A lysine on a helical face of the target, an ABM domain-containing protein from Corynebacterium, is met by all three binding loops of a 121-residue nanobody. Nothing here is measured: structures and binding effects alike are computational predictions.

Target: MHIVNIRFKPKAKYVDTFRYTVDKFTESTRAEEGCLYFDWFRNTDYPGEYLVIGVWTDEGAKEHIKSEHYTRAQETLPPLLQQTPMIIQSEFSKKKGWERFSEFTVY

Starting nanobody: EVQLVESGGGLVQAGGFLRLSCELRGSKLSDYTMAWFRQAPGKEREFVAGMYTSAYSEEFVKGRFTISRDNAKSTVYLQMSSLKPEDTAIYFCARDKGYGPIFDLENYAYWGRGTQVTVSS

Structure prediction before any mutation:
Amino acid sequence: MHIVNIRFKPKAKYVDTFRYTVDKFTESTRAEEGCLYFDWFRNTDYPGEYLVIGVWTDEGAKEHIKSEHYTRAQETLPPLLQQTPMIIQSEFSKKKGWERFSEFTVY
Amino acid sequence: EVQLVESGGGLVQAGGFLRLSCELRGSKLSDYTMAWFRQAPGKEREFVAGMYTSAYSEEFVKGRFTISRDNAKSTVYLQMSSLKPEDTAIYFCARDKGYGPIFDLENYAYWGRGTQVTVSS
């Protein structure tokens, strides 16, 4: 499996609407056969920053970067951003995805 | 051909209600971001509300106007409540070009002819 963590800093005028701007890209990505997880988070300490976390199968990651919506995002998103996004990505065992963290068990 | 047909405009008293409708023809509604803009006399066309799956409305209409869609009817709606005289404008339905800021007029490729909303005091 592949995990991708990308930090986006939209220009000030686009910050508050950014989640809606990427809504079609998000829904198209979630609809991919090999997309296991794709969701946005806003930095509570720095609300001008968004984080996206994506998880794909190995084949799904290859198909994602070939997709029409990925190509469109490469064209449309950079002009809206303060800087090139920062990325941390990794490959990991298919046996591990999201699991309950038992040290913080909720009853 | 892609066509947008607005309806539901009219004259209403302040505090009143209207529901605007926009039928999208020649395209599959579920594929597109749809928006309502408005233009008052002597003013620039301004974004009111838009959605792909999640609805967003501008602050000046927040809590009063709600965008929604019915994909089976190929129709997007603007439910307007607590209408004020300053809401008087021609209201336009628009379909996006693809991917871009939801509020930017330049993101929208196809436009309806508009429907007049007049709010009397």

Numbering is sequential along each chain, without an antibody scheme. That lysine is target Lys24, which initially meets the binder's Asp31 in CDR1, Tyr52 in CDR2, and Asp96 and Tyr99 in CDR3. Each step modifies the incumbent, the best design so far, and is judged against it.

## Step 1: Tyr52 and Thr53

With glycine in place of Tyr52 and alanine in place of Thr53, predicted affinity falls sharply. In CDR2, the tyrosine lies against target Asp23, Lys24 and Glu27, while the threonine hydrogen-bonds to Asp23 and touches Glu27. The variant, stripped of a ring and a hydroxyl at once, has no reliable pose, and either loss could be responsible.

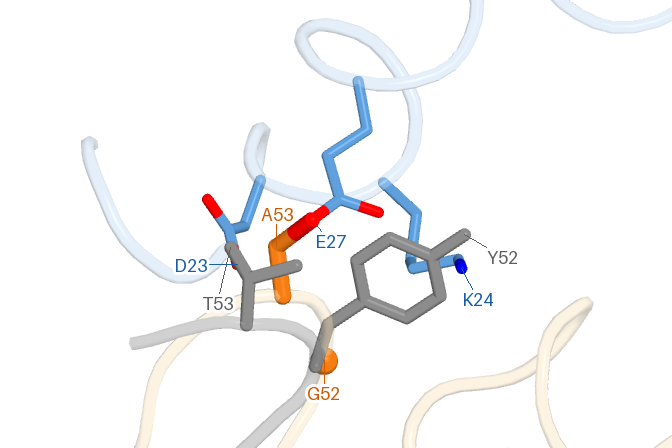
Gly52 and Ala53 near target Asp23, Lys24 and Glu27, with old side chains gray, new ones orange and target residues blue. Here and below, any dashes link polar atoms that lie close in one sampled model; some don't hold up in repeat predictions, and the text doesn't count them.

## Step 2: Pro101

The story with threonine in place of Pro101 is much weaker predicted binding. This CDR3 proline rests on target Tyr14 and Leu80, and without it the complex cannot be modelled convincingly. Threonine probably both loosens the loop and puts a polar group on a hydrophobic patch.

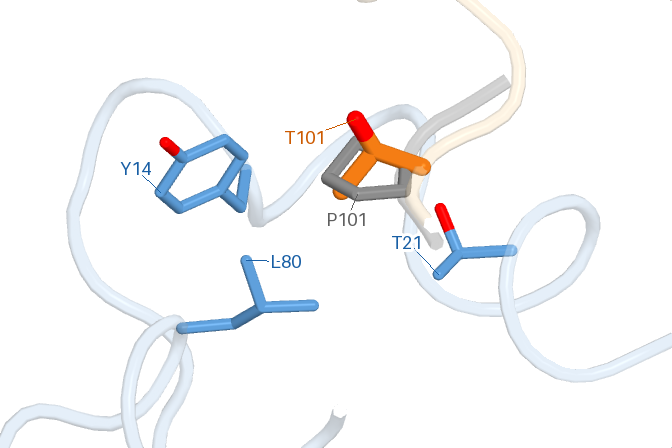
Threonine in place of Pro101, with target Tyr14, Thr21 and Leu80.

## Step 3: Tyr32

Carrying glycine in place of Tyr32, the binder is predicted to fall far short of the incumbent. This CDR1 tyrosine only grazes target Lys24, so direct contact hardly explains why the pose becomes uncertain. Its ring may support the neighbouring loops.

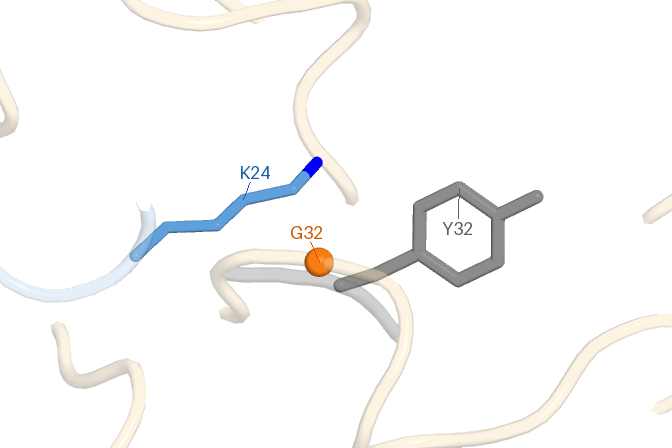
Glycine in place of Tyr32, beside target Lys24.

## Step 4: Asp104

With tyrosine in place of Asp104, the binder may well hold far less tightly, by prediction. The CDR3 aspartate merely brushes target Tyr14, yet the variant finds no dependable placement. The contacts do not say why, though added bulk or lost charge could matter.

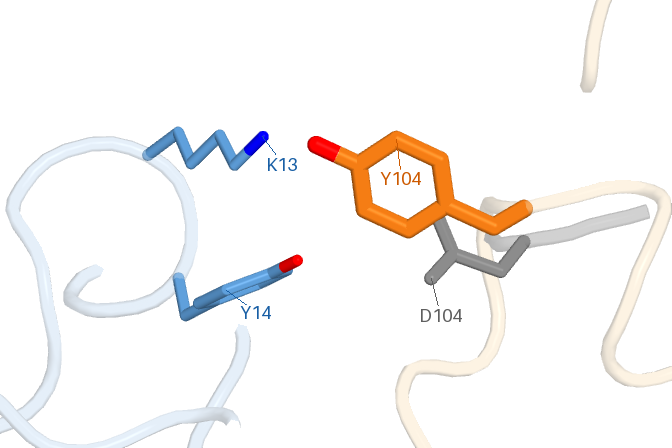
Tyrosine in place of Asp104, with target Lys13 and Tyr14.

## Step 5: Tyr99

Swapped into the incumbent, phenylalanine in place of Tyr99 severely impairs computed binding. This CDR3 ring sits among target Lys24, Phe25, His69, Arg72 and Thr76. Only a hydroxyl is removed, and it has no evident hydrogen-bond partner, so the loss of a credible pose goes unexplained.

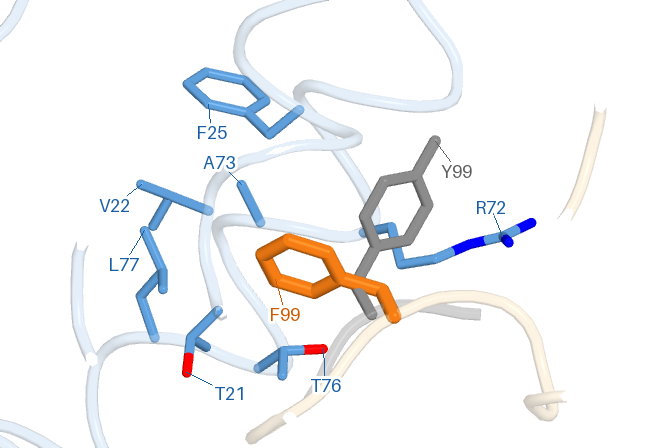
Phenylalanine in place of Tyr99, with target residues including Phe25, Arg72 and Thr76.

## Step 6: Gly98 and Phe103

Given leucine in place of both Gly98 and Phe103, affinity is expected to rise. In CDR3, Leu98 makes a backbone hydrogen bond to target Lys24, which glycine scarcely reached. Leu103 leans on target Lys13, whereas phenylalanine covered Tyr14 and Thr17. The binder's Asp104 now forms a salt bridge with Lys13, and both packs against Tyr14 and hydrogen-bonds to it.

These gains apparently outweigh the loss of the binder's Thr53 side-chain bond to target Asp23 and of Tyr99's packing on target Phe25 and Thr76. Neither leucine can be credited alone, and both are carried forward.

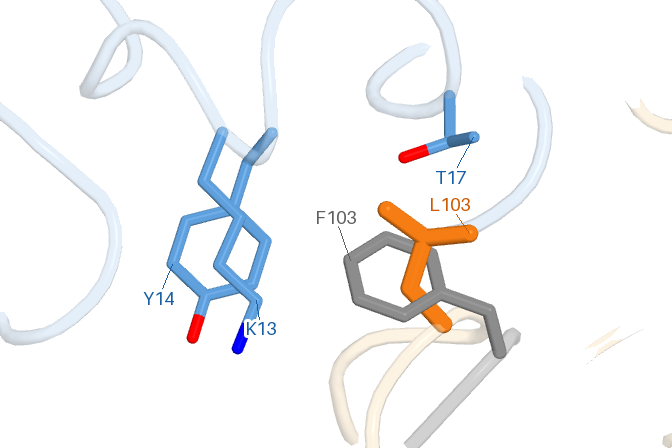
Leucine in place of Phe103, with target Lys13, Tyr14 and Thr17.

## Step 7: Tyr52

For aspartate in place of Tyr52, the prediction is far poorer binding. No trustworthy pose emerges. A short carboxylate probably cannot replace the ring's packing across target Asp23, Lys24 and Glu27, and two of those three would repel it.

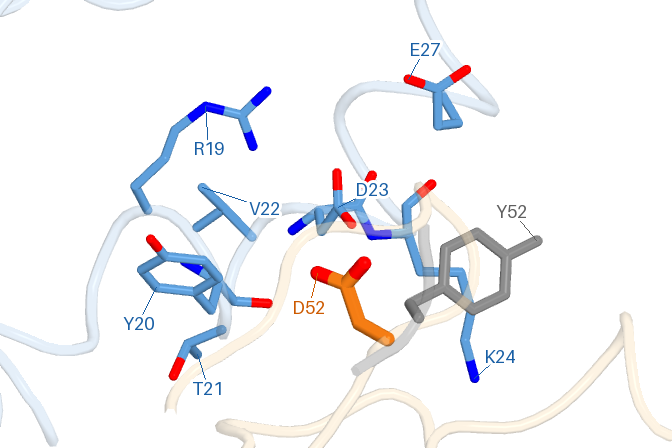
Aspartate in place of Tyr52, laid onto the earlier pose near target Asp23, Lys24 and Glu27.

## Step 8: Tyr56

With isoleucine in place of Tyr56, the binder underperforms the incumbent in the prediction. Both CDR2 side chains reach target Thr17 and Tyr20, but the binder's Leu103 now loses target Lys13. A flat ring probably covers this surface better than a branched aliphatic group.

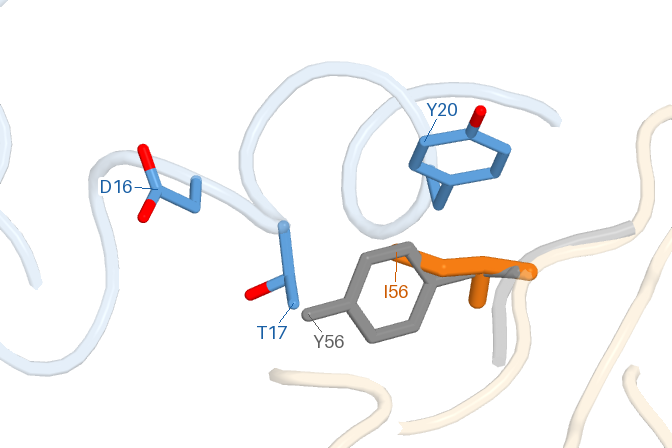
Isoleucine in place of Tyr56, with target Asp16, Thr17 and Tyr20.

## Step 9: Tyr52 and Ile102

With tryptophan in place of Tyr52 and glutamine in place of Ile102, the binder is expected to bind much less avidly. Ile102, in CDR3, packs against target Thr17 and Tyr20 and makes a backbone hydrogen bond to Thr21. The variant's placement is unresolved. Tryptophan may be too large beside target Lys24, or glutamine too polar, and this step cannot separate them.

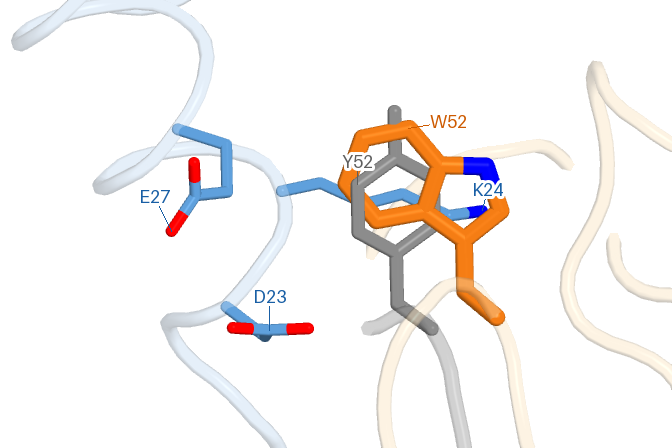
Tryptophan in place of Tyr52, with target Asp23, Lys24 and Glu27.

## Step 10: Tyr52

Introducing glutamate in place of Tyr52 greatly weakens modelled binding. As with aspartate, there is no reliable pose. The extra methylene seemingly solves neither the missing ring nor the negative charge facing target Asp23 and Glu27.

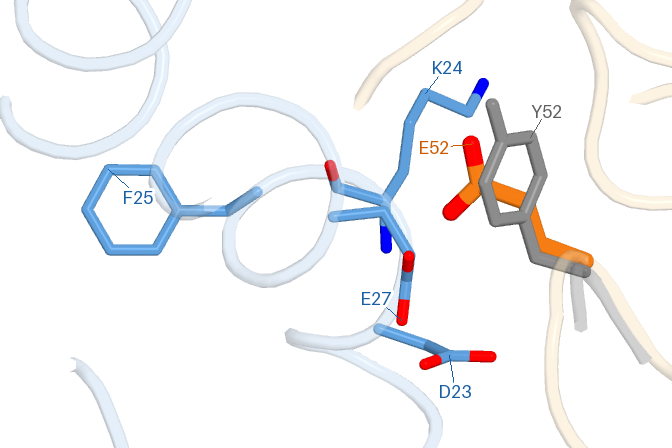
Glutamate in place of Tyr52, laid onto the earlier pose near target Asp23, Lys24 and Glu27.

## Step 11: Ser54

With proline in place of Ser54, predicted affinity drops steeply. The CDR2 serine touches target Tyr20 and makes a backbone hydrogen bond to Asp23. Proline has no amide hydrogen to donate and constrains the turn, either of which could explain why the variant docks unconvincingly.

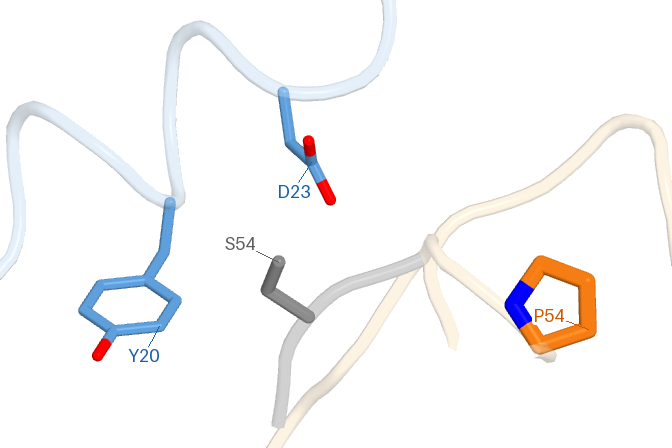
Proline in place of Ser54, laid onto the earlier pose beside target Tyr20 and Asp23.

## Step 12: Ser54

The verdict on asparagine in place of Ser54 is stronger predicted binding. Asparagine keeps serine's contacts, adding packing and a side-chain hydrogen bond with target Asp23, while the binder's Thr53 settles against target Glu27. The longer amide seems well suited to reaching the carboxylate. Asn54 joins the incumbent.

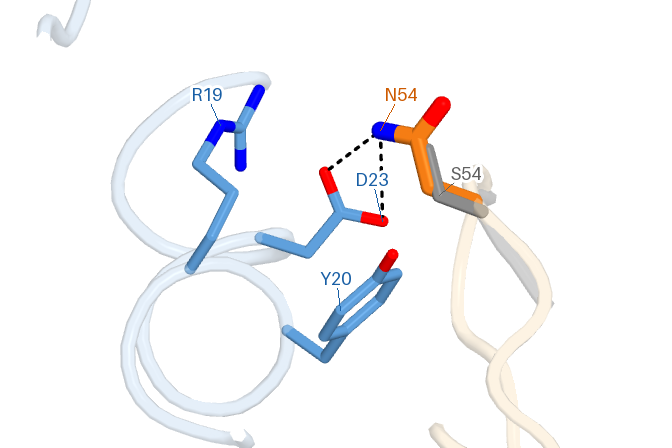
Asparagine in place of Ser54, with target Arg19, Tyr20 and Asp23.

## Step 13: Ile102

Bearing asparagine in place of Ile102, the binder is computed to trail the incumbent badly. Isoleucine supplies a hydrocarbon surface to target Thr17 and Tyr20, and the variant has no dependable pose. A polar amide is probably costly to bury there.

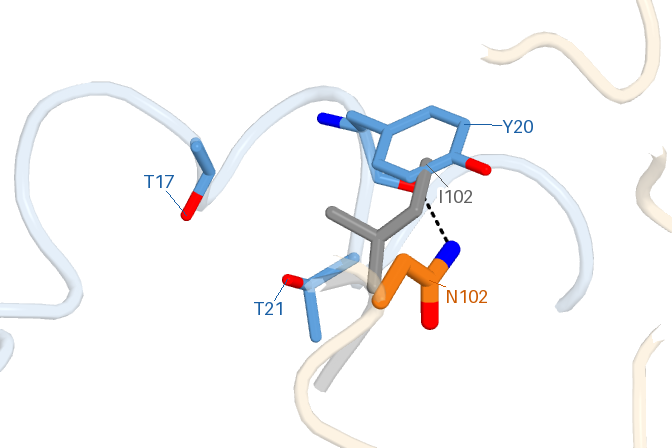
Asparagine in place of Ile102, with target Thr17, Tyr20 and Thr21.

## Step 14: Tyr52 and Asn54

With arginine in place of Tyr52 and isoleucine in place of Asn54, the binder will likely bind far more weakly, the model suggests. Arginine preserves tyrosine's packing partners, forms salt bridges with target Asp23 and Glu27 and bonds to Asp23's backbone, but brings positive charge close to Lys24. Isoleucine keeps target Tyr20 and forfeits asparagine's hydrogen bonds to Asp23.

Elsewhere, binder Thr53, Ala55 and Leu98 gain contacts, while Asp31 and Ile102 lose backbone bonds to target Lys24 and Thr21. Either substitution may be at fault, but new salt bridges clearly guarantee nothing.

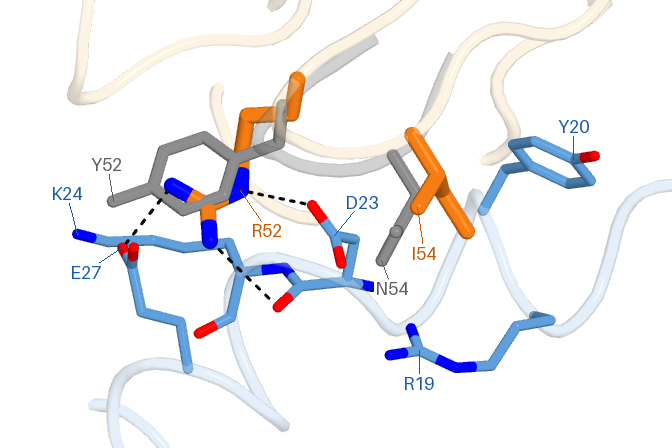
Arg52 and Ile54, with target residues including Tyr20, Asp23, Lys24 and Glu27.

## Step 15: Ala55 and Ile102

Put into the incumbent together, proline in place of Ala55 and phenylalanine in place of Ile102 impair predicted binding. Position 55 in CDR2 only skims target Tyr20 either way. Phenylalanine retains isoleucine's contacts and adds packing on target Thr21, so the contacts do not explain the decline. Strain from either substitution is possible.

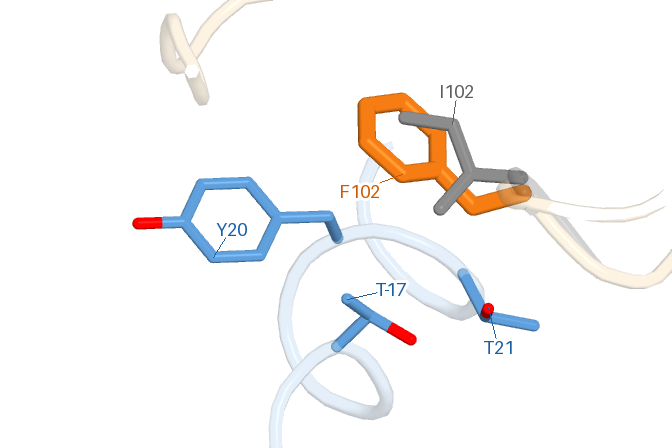
Phenylalanine in place of Ile102, with target Thr17, Tyr20 and Thr21.

## Step 16: Asn54 and Tyr99

Given serine in place of Asn54 and phenylalanine in place of Tyr99, affinity is expected to decrease greatly. Serine gives up the packing and side-chain bond with target Asp23, undoing step 12. Phenylalanine keeps target Lys24, His69 and Arg72 and adds Phe25, evidently without compensating.

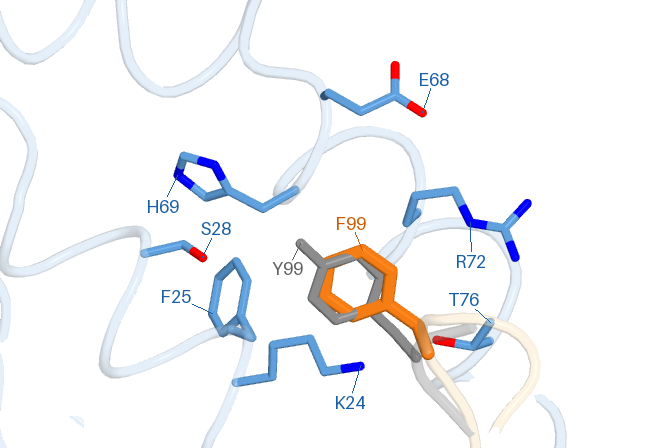
Phenylalanine in place of Tyr99, with target residues including Lys24, Phe25, His69 and Arg72.

## Step 17: Tyr99

For phenylalanine in place of Tyr99 alone, the forecast is weaker binding. The drop is milder than in step 16, consistent with Asn54 helping. The ring adds target Phe25 and Thr76 to its partners and binder Leu98 reaches target Arg72, so lost packing is no explanation. The hydroxyl seems to matter, as in step 5, perhaps by suiting these partly polar surroundings.

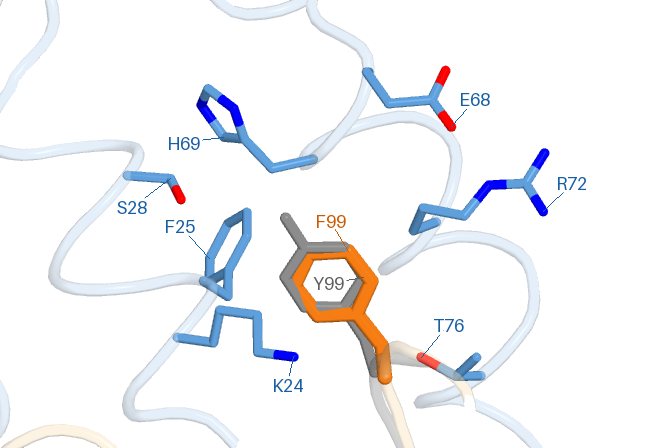
Phenylalanine in place of Tyr99, with target residues including Phe25, His69, Arg72 and Thr76.

## Step 18: Ala109

With aspartate in place of Ala109, the binder is predicted to outperform the incumbent. Neither residue at this CDR3 position steadily touches the target. However, binder Leu98 gains packing on target Lys24 and a backbone hydrogen bond to Arg72, while binder Thr53 loses target Glu27. The effect looks indirect, perhaps through loop conformation or overall charge. Asp109 is kept.

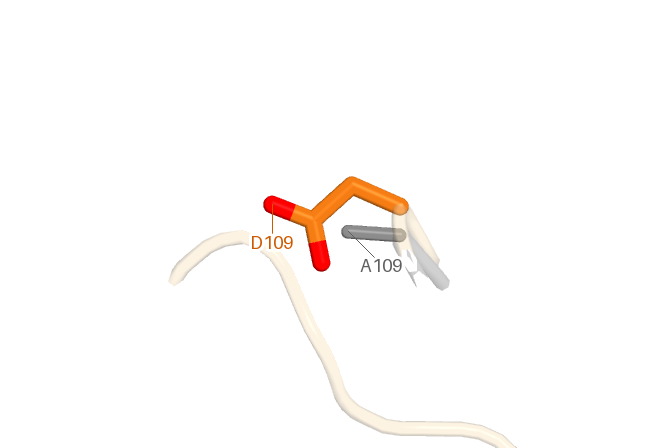
Aspartate in place of Ala109, with no target residue close enough to draw.

## Step 19: Leu103

With glutamine in place of Leu103, the binder is expected to bind about as well as before. Glutamine trades packing on target Lys13 for hydrogen bonds to its backbone and to Thr17, plus packing on Tyr14 and Thr17. Binder Tyr99 also bonds to target Glu68. The new bonds may only repay the cost of shedding water, and leucine stays.

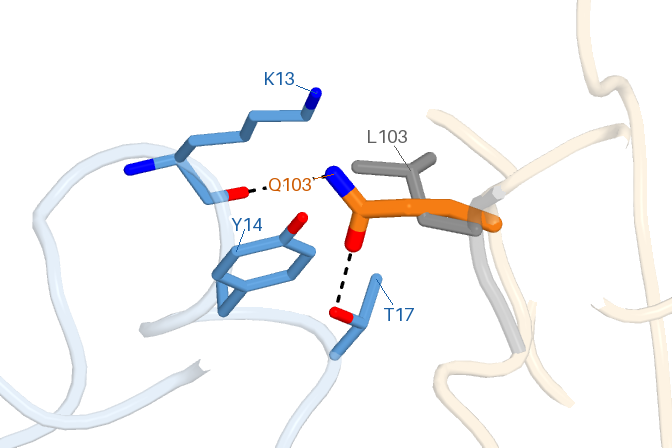
Glutamine in place of Leu103, with target Lys13, Tyr14 and Thr17.

## What the target wants

The best design comes from step 18 and carries Asn54, Leu98, Leu103 and Asp109. It is predicted to bind far better than the start, with a confidently modelled interface.

Final nanobody: EVQLVESGGGLVQAGGFLRLSCELRGSKLSDYTMAWFRQAPGKEREFVAGMYTNAYSEEFVKGRFTISRDNAKSTVYLQMSSLKPEDTAIYFCARDKLYGPILDLENYDYWGRGTQVTVSS

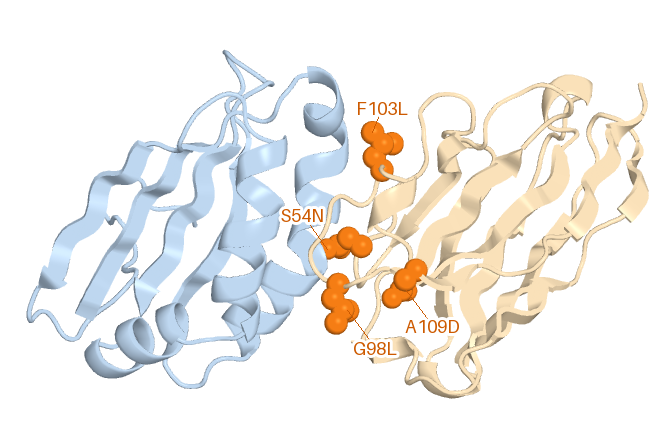
The final complex, target pale blue and binder pale orange, with side chains that differ from the start as orange spheres.

In CDR2, the predictions favor tyrosine at 52 across target Asp23, Lys24 and Glu27, asparagine at 54 bonding to Asp23, and an aromatic ring at 56 over Thr17 and Tyr20. In CDR3, they favor Tyr99 with its hydroxyl among target Lys24, Phe25, His69 and Arg72, Pro101 on target Tyr14 and Leu80, and hydrophobic Ile102 against target Tyr20. Binder Asp104 supplies negative charge to target Lys13. Leucines at 98 and 103 help as a pair, although 103 also accepts glutamine, and Tyr32 and Asp109 appear to contribute indirectly.

The predictions disfavor acids at 52, proline at 54, a small polar residue at 101 or 102, tyrosine at 104 and glycine at 32. Extra contacts alone are a poor guide here, since several variants gain them with no improvement in predicted binding.